Mutating an antibody Fv against a DUF1631 domain-containing protein

Target, a DUF1631 domain-containing protein from Alphaproteobacteria: MSSLAKLTIKPVTRQTKLSPIEARRNKLLTAIDEQLQVADAAMRGEEYAVTLSRWSKNDAGEKVRVQRQKVVRSWFFAQDGGFYVQCKYGSKAIALSKDGNAVFVKQLADVKPVLETLRSATANGELDAYVAMAINTRKNRDKLAS

Starting Fv, numbered sequentially along each chain: VH: QVQLVQSGAEVKKPGSSVKVSCKASGGSILEFVLSWVRQAPGQGLEWMGWIIPLFEQTNYAQKFQGRVIITADESSNTAYMELNSLKSEDTAVYYCAKELDDIEDDGGEEEEEEDAIWGQGTMVTVSS VL: DIVLTQTPLSLPVSLGDQASISCRSSQSLLSSNGNIYLHWYLQKPGQSPKLLIYKASNRASGVPDRFSGSGSGTDFTLKISRVEAEDLGVYFCSQDYDVRTRTFGAGTKLELK

Here is the predicted structure of the unmutated complex.
Amino acid sequence: MSSLAKLTIKPVTRQTKLSPIEARRNKLLTAIDEQLQVADAAMRGEEYAVTLSRWSKNDAGEKVRVQRQKVVRSWFFAQDGGFYVQCKYGSKAIALSKDGNAVFVKQLADVKPVLETLRSATANGELDAYVAMAINTRKNRDKLAS
Amino acid sequence: QVQLVQSGAEVKKPGSSVKVSCKASGGSILEFVLSWVRQAPGQGLEWMGWIIPLFEQTNYAQKFQGRVIITADESSNTAYMELNSLKSEDTAVYYCAKELDDIEDDGGEEEEEEDAIWGQGTMVTVSS
Amino acid sequence: DIVLTQTPLSLPVSLGDQASISCRSSQSLLSSNGNIYLHWYLQKPGQSPKLLIYKASNRASGVPDRFSGSGSGTDFTLKISRVEAEDLGVYFCSQDYDVRTRTFGAGTKLELK
């Protein structure tokens, strides 16, 4: 069978379970990609909103699909004559160094390059330990990260 | 799976110092809170201090304040405990231990693989 | 510091017996987040301690269901429903409720009569 002989055929079982580290990276990457959209919208003087779908009950008690808009809150904010860019895992701002939890830039246009750097750092595993410490419930340990 | 492997047994004279190493594998020490605990022969466990290597933050038990130095080296994935001004009552097995994590719910179910992992121990004998 | 008081210090048993070990804390180990920061370790002769029970009542991975922990404030109990030879050793309670310091009970030696 010459057709199949041209192929590299191997046994495999599909792996669908991510390690905790990989799952955390993916969640953070998704959030950063969303923040890139927020930053692009802010450059146009706009907010970025997403459509959420959820089940609700109508007047007859039946479950129906309802859609609504939700404005995505930015990780960046104007202060001290420029902008601070935070990195958040869920609702938690994470440390980005031993001493710092935000990147400062002078102009709104500089926010997007910071987010792109954070994306690369996340993909490379540079933030793995900071995420791990941020989700630890020992509140005194998070004090240094803020 | 995380493992902690400690340096070998040491015999020391009173007044000297000892530095015990604790090398991690199966995980980065930057994700740990790591304690040092000792056990004198036939006695219970005595906590000496902890380190958060990512932040280089330490805390020492009052009894050891001023005599103990706990450090970590990211590049070798190794923590160290140095105990100075050794006395005969410092004769003990010294353990490093990864503390049990307490992961806050991050909005999804993740399989917990956390455990409190102890090194094999390092016997330090102080005798004249 | 939080003081943990274990009783008894020595517990002679026959194989197949039930065993019960107490740990009393000088203050509550129940956090406002609902977690109880009391843990149990077993140290077999010549070995390092191994985690047995965490957060008062949760068995660590690979720990048989004959081990159970209870308590919610200052009084904690470790029970073994049927002692086996591999269960012999010294049992320690520990706390990490205090984020700055850690403490251990004095230990309970489970040994054959």

Nothing was measured in a laboratory; every structure and every effect described here was predicted by computation.

1. Heavy G108V in CDR-H3 and light S31F in CDR-L1 replaced two small residues that had no stable contact with the target. This variant was predicted to bind much more tightly than the starting Fv and became the current lead. The valine lay against target Pro20, Ala23 and Arg24, while the phenylalanine grazed target Arg138 and Arg141. Added nonpolar contact probably helped, though neither mutation could be credited alone.

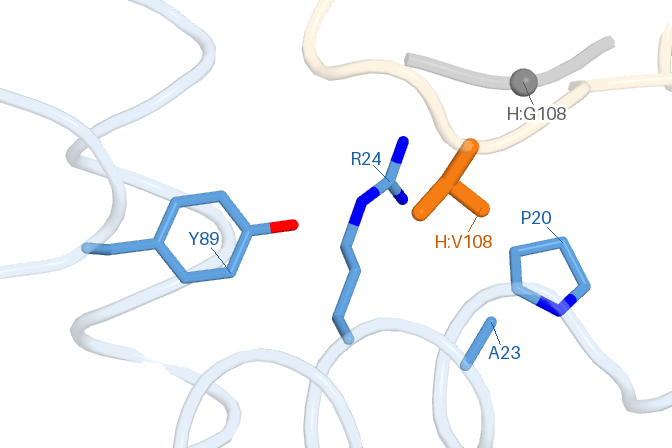
Heavy G108V near target Pro20, Ala23, Arg24 and Tyr89, with the old binder laid onto the new pose, the old residue gray, the new one orange and target residues blue. Dashes in these pictures mark polar contacts in a single prediction; only those that persist from model to model count as bonds in the text.

2. Heavy E31G removed a CDR-H1 side chain that rested on target Ala129 and Ala132, and light D96T changed a CDR-L3 residue with a backbone hydrogen bond to target Arg138. The variant ranked worse than the current lead. Threonine kept that bond, but glycine only brushed target Ala129 and Met133, suggesting a cost from leaving this helix less covered.

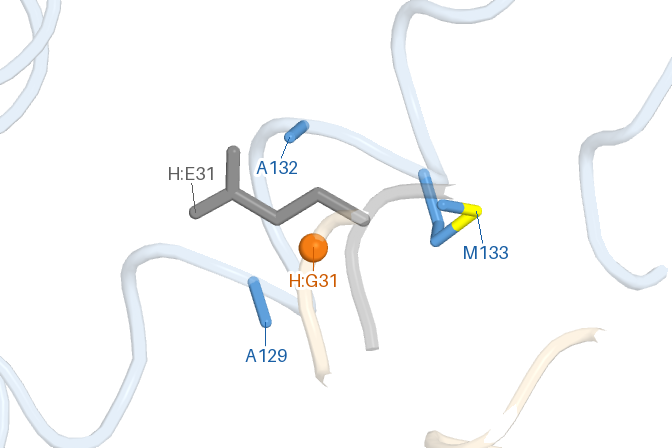
Heavy E31G with target Ala129, Ala132 and Met133.

3. Heavy E109S and E110Q neutralized two CDR-H3 glutamates. The first had formed a salt bridge with target Lys17; the second had bridged to target Arg24 and touched Pro20. Together they were predicted to be beneficial, and both were carried forward. The residues traded partners: heavy Ser109 met target Pro20 and hydrogen-bonded to Arg24, while heavy Gln110 bonded to target Lys17. A better loop fit may have outweighed the lost salt bridges.

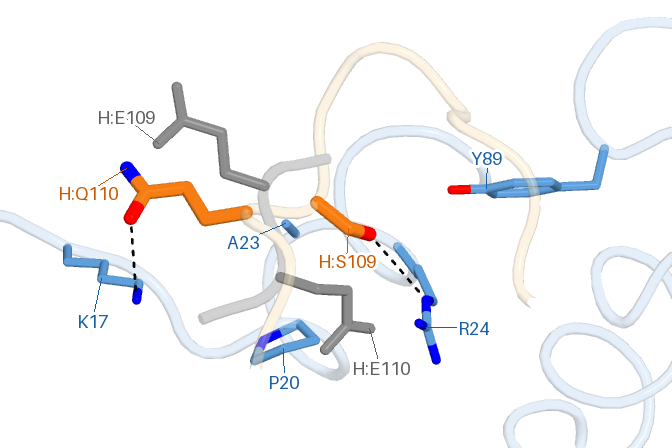
Heavy E109S and E110Q with target Lys17, Pro20, Ala23, Arg24 and Tyr89.

4. Heavy D102S and light F31T altered two residues that leaned on target Arg138; the aspartate also made backbone hydrogen bonds with target Asn136 and Thr137. Weaker binding was predicted. Serine preserved those bonds, but neither new residue held Arg138, and two salt bridges to target Lys139 disappeared. Looser contact with this basic loop was a plausible cause.

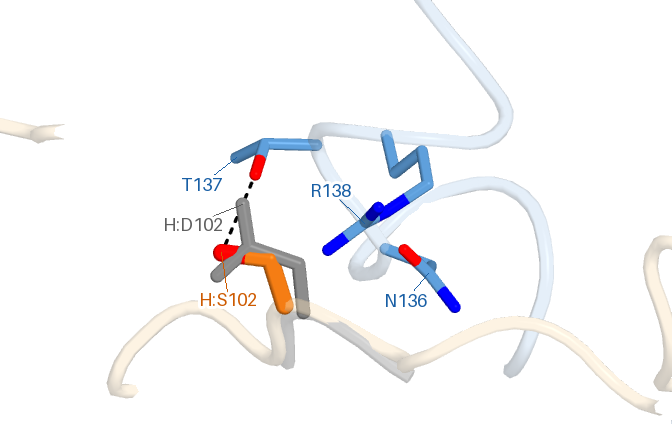
Heavy D102S with target Asn136, Thr137 and Arg138.

5. Heavy Q57I changed a CDR-H2 residue that skimmed target Arg141, Leu144 and Ala145, while heavy Q110E reverted the glutamine bonded to target Lys17. The variant ranked better and took over as the current lead. Isoleucine only grazed Arg141, but glutamate formed a salt bridge with Lys17. That charge pair may have contributed, and it suggested that the gain in variant 3 had not required glutamine.

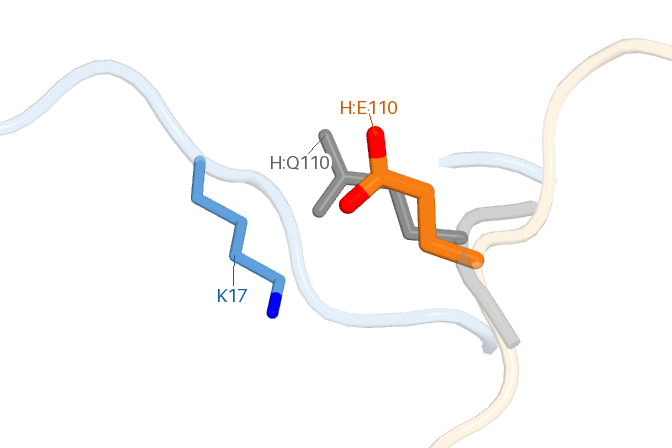
Heavy Q110E with target Lys17.

6. Heavy E31A shortened the side chain lying on target Ala129 and Ala132, and heavy D115E lengthened one with no lasting target contact. The pair was expected to hurt and was dropped. Heavy Glu115 still found no partner, and alanine, like glycine earlier, made only glancing contact with target Ala129 and Met133. Both results pointed toward a longer side chain at heavy position 31.

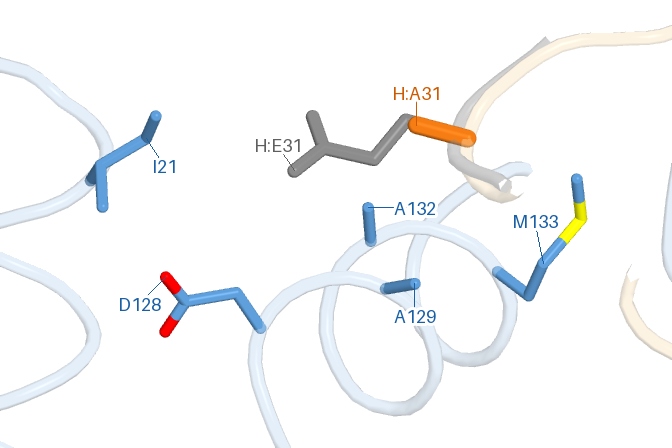
Heavy E31A with target Ile21, Asp128, Ala129, Ala132 and Met133.

7. Heavy D102S, at the residue bound to target Asn136, Thr137 and Arg138, was combined with heavy V108R, whose valine now sat against target Ala23 and Lys27. This variant ranked far worse than the current lead. Serine kept much of the aspartate's contact, but arginine left Ala23, and heavy Asp106 lost its bonds to target Arg24 and Lys27. A positive charge probably suited this basic helix poorly, although D102S could have shared the blame.

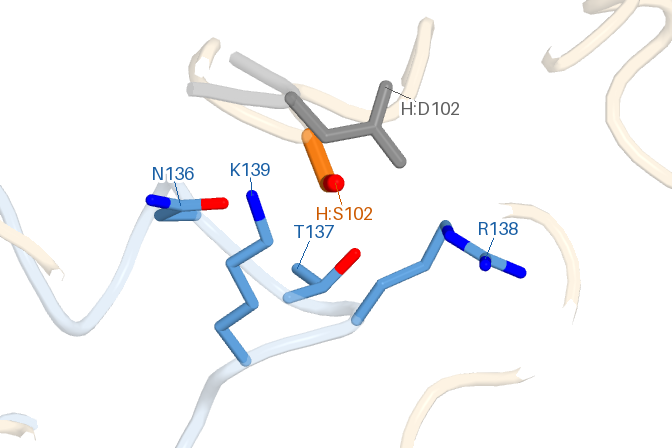
Heavy D102S with target Asn136, Thr137, Arg138 and Lys139.

8. Heavy E104R reversed the charge of a residue that formed a salt bridge with target Lys92, paired with the backbone of Ile135 and touched Thr137. Light R100V replaced an arginine hydrogen-bonded to the backbone of target Leu144 and Ser146. The combination was predicted to be strongly deleterious. Heavy Arg104 kept the backbone pairing but lost the salt bridge, and valine made no stable contact. Either loss, or repulsion from target Lys92, could have been responsible.

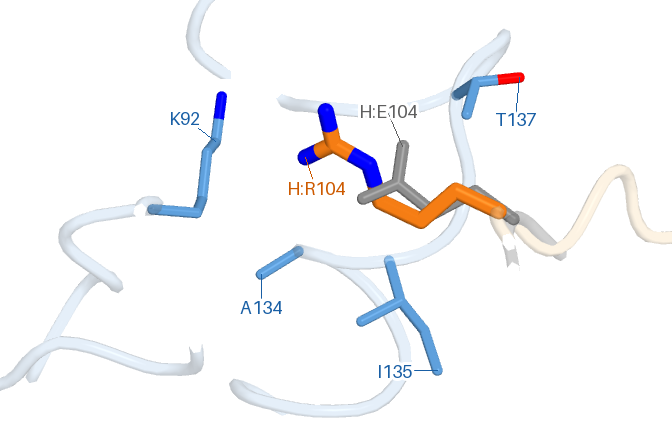
Heavy E104R with target Lys92, Ala134, Ile135 and Thr137.

9. Heavy F55W enlarged a CDR-H2 ring nestled among target Ala95, Tyr130, Met133 and Arg141, and heavy D101L replaced a hydrogen-bond partner of target Asn136. Much weaker binding was predicted. Tryptophan left Arg141 for target Ser97 and Lys98, and heavy Glu56 lost its salt bridge to that lysine. Leucine could not supply the bond to Asn136, and two links to target Lys139 also vanished. The added bulk seemingly came at the expense of polar contacts.

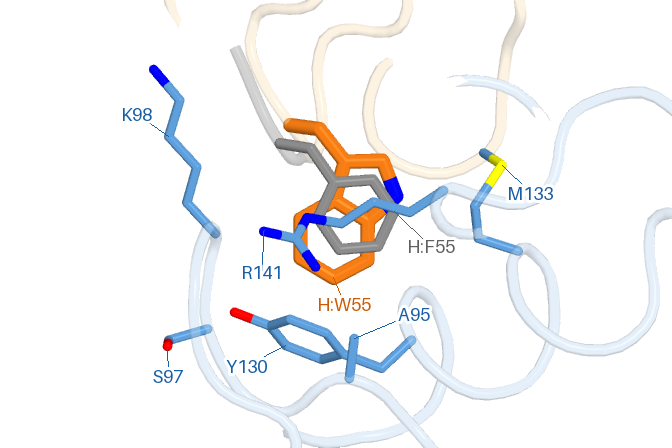
Heavy F55W with target Ala95, Ser97, Lys98, Tyr130, Met133 and Arg141.

10. Heavy E56N and D106S each removed a negative charge. The glutamate had paired with target Lys98; the aspartate had bridged to target Arg24 and hydrogen-bonded to Tyr89 and, through a backbone bond, Lys27. The variant ranked worse. Asparagine lost touch with the target, and serine retained only the bond to Lys27. Heavy Asp105 picked up salt bridges to target Arg24 and Lys27, apparently without making up the difference.

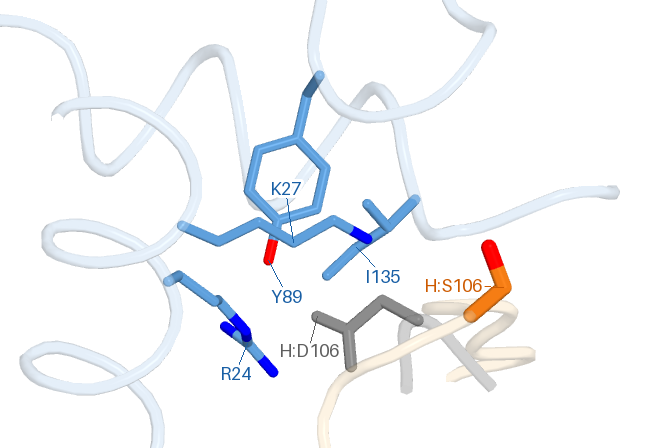
Heavy D106S with target Arg24, Lys27, Tyr89 and Ile135.

11. Heavy D101K and D106W replaced the aspartate bonded to target Asn136 and the one engaging target Arg24, Lys27 and Tyr89. These mutations were predicted to be deleterious. Lysine found no stable partner, and tryptophan kept just the backbone bond to Lys27, with heavy Asp105 again stepping in. Since small and large replacements at heavy position 106 lost the same contacts, the carboxylate probably mattered more than size.

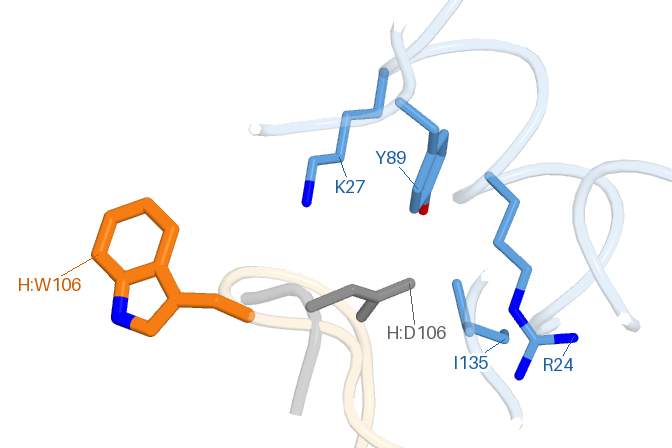
Heavy D106W with target Arg24, Lys27, Tyr89 and Ile135.

12. Heavy E56G removed the salt-bridge partner of target Lys98, while light F31E put an acid in place of the ring against target Arg138. The variant was predicted to bind more weakly than the current lead. Glycine contacted nothing steadily, whereas light Glu31 bridged to target Arg138 and Lys143. These new charge pairs apparently did not compensate for the lost ring and Lys98 bridge.

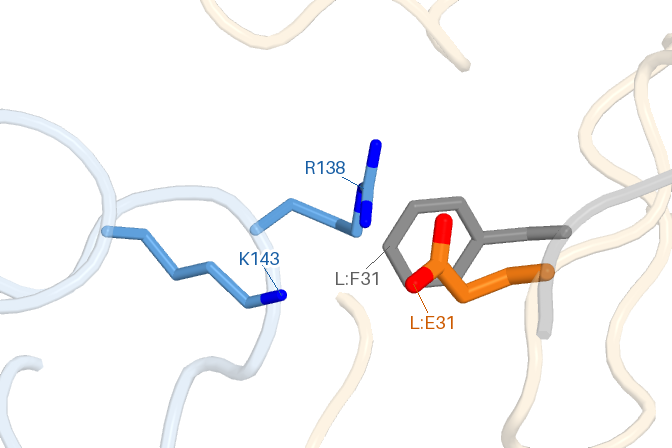
Light F31E with target Arg138 and Lys143.

13. Heavy F55W, at the ring contacting target Ala95, Tyr130, Met133 and Arg141, was paired with light Y97D, at a residue with a backbone hydrogen bond to target Arg138. The changes were expected to hurt. Aspartate bonded to target Arg141 instead, and tryptophan spread to target Ser97, Lys98 and Lys143. Heavy Trp50 and Ile52 both lost target Leu144, so the larger ring may have disturbed neighboring packing.

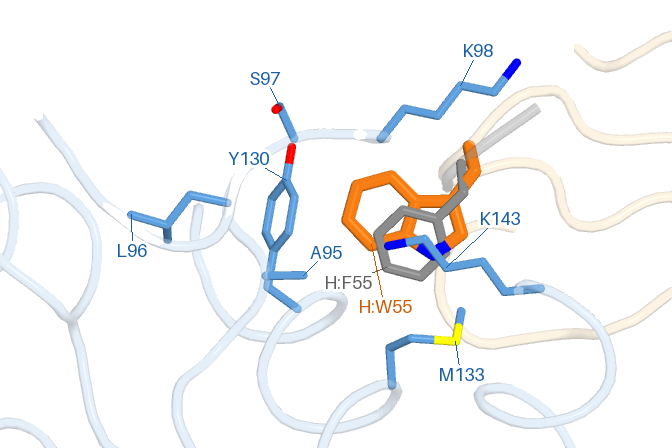
Heavy F55W with target Ala95, Leu96, Ser97, Lys98, Tyr130, Met133 and Lys143.

14. Heavy I52W enlarged a side chain touching target Met133 and Leu144, and light Y37M replaced a ring beside target Arg138. The variant ranked far below the current lead. Tryptophan kept both partners and added target Lys139, Asn140 and Arg141; methionine still touched Arg138, although light Val99 no longer did. The contacts did not clearly explain so large a drop.

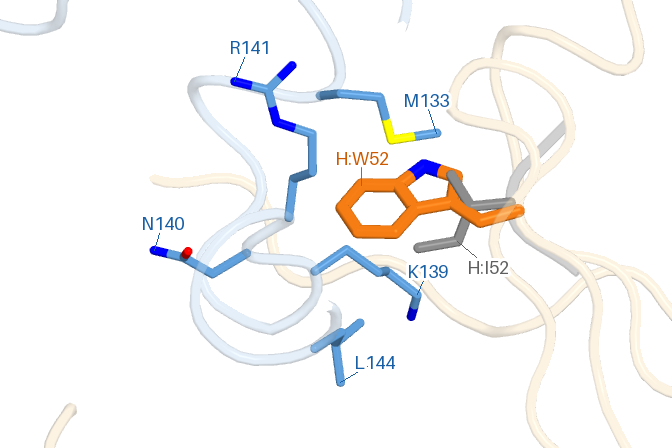
Heavy I52W with target Met133, Lys139, Asn140, Arg141 and Leu144.

The best design was variant 5, carrying heavy Q57I, G108V and E109S and light S31F, with heavy Glu110 restored. It ranked far better than the starting Fv, and its predicted interface was moderately confident.

Final Fv: VH: QVQLVQSGAEVKKPGSSVKVSCKASGGSILEFVLSWVRQAPGQGLEWMGWIIPLFEITNYAQKFQGRVIITADESSNTAYMELNSLKSEDTAVYYCAKELDDIEDDGVSEEEEEDAIWGQGTMVTVSS VL: DIVLTQTPLSLPVSLGDQASISCRSSQSLLFSNGNIYLHWYLQKPGQSPKLLIYKASNRASGVPDRFSGSGSGTDFTLKISRVEAEDLGVYFCSQDYDVRTRTFGAGTKLELK

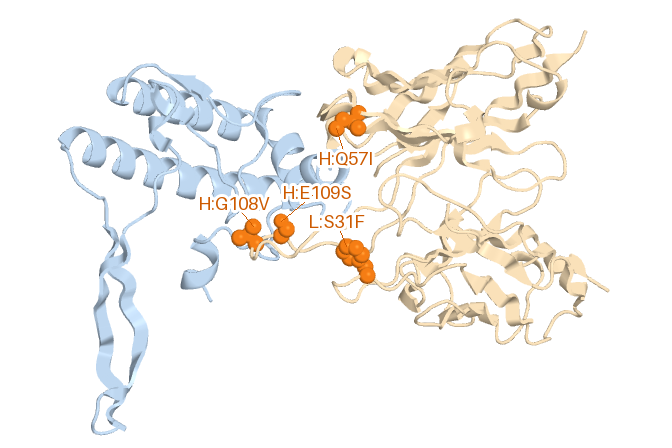
The whole final complex, with the target pale blue, the binder pale orange and side chains that differ from the start as orange spheres.

Because mutations always came in pairs, preferences at single positions remained inferences. The predictions favored acids placed opposite the target's basic residues: heavy Glu56 at Lys98, Glu104 at Lys92, Asp106 at Arg24 and Glu110 at Lys17. Within that acidic CDR-H3, they favored a compact nonpolar valine at heavy position 108 and a small polar serine at 109.

Along target residues 135 to 139, the favored design used hydrogen bonds from heavy Asp101, Asp102 and Glu104, with light Phe31 and Tyr37 against target Arg138. Heavy Ile52 and Phe55 covered the hydrophobic surface around target Tyr130, Met133 and Leu144, and the long heavy Glu31 reached target Ala129 and Ala132.

The predictions argued against positive charges at heavy positions 101, 104 and 108, tryptophan at heavy 52 or 55, very small residues at heavy 31, and removing the acids at heavy 56, 102 or 106.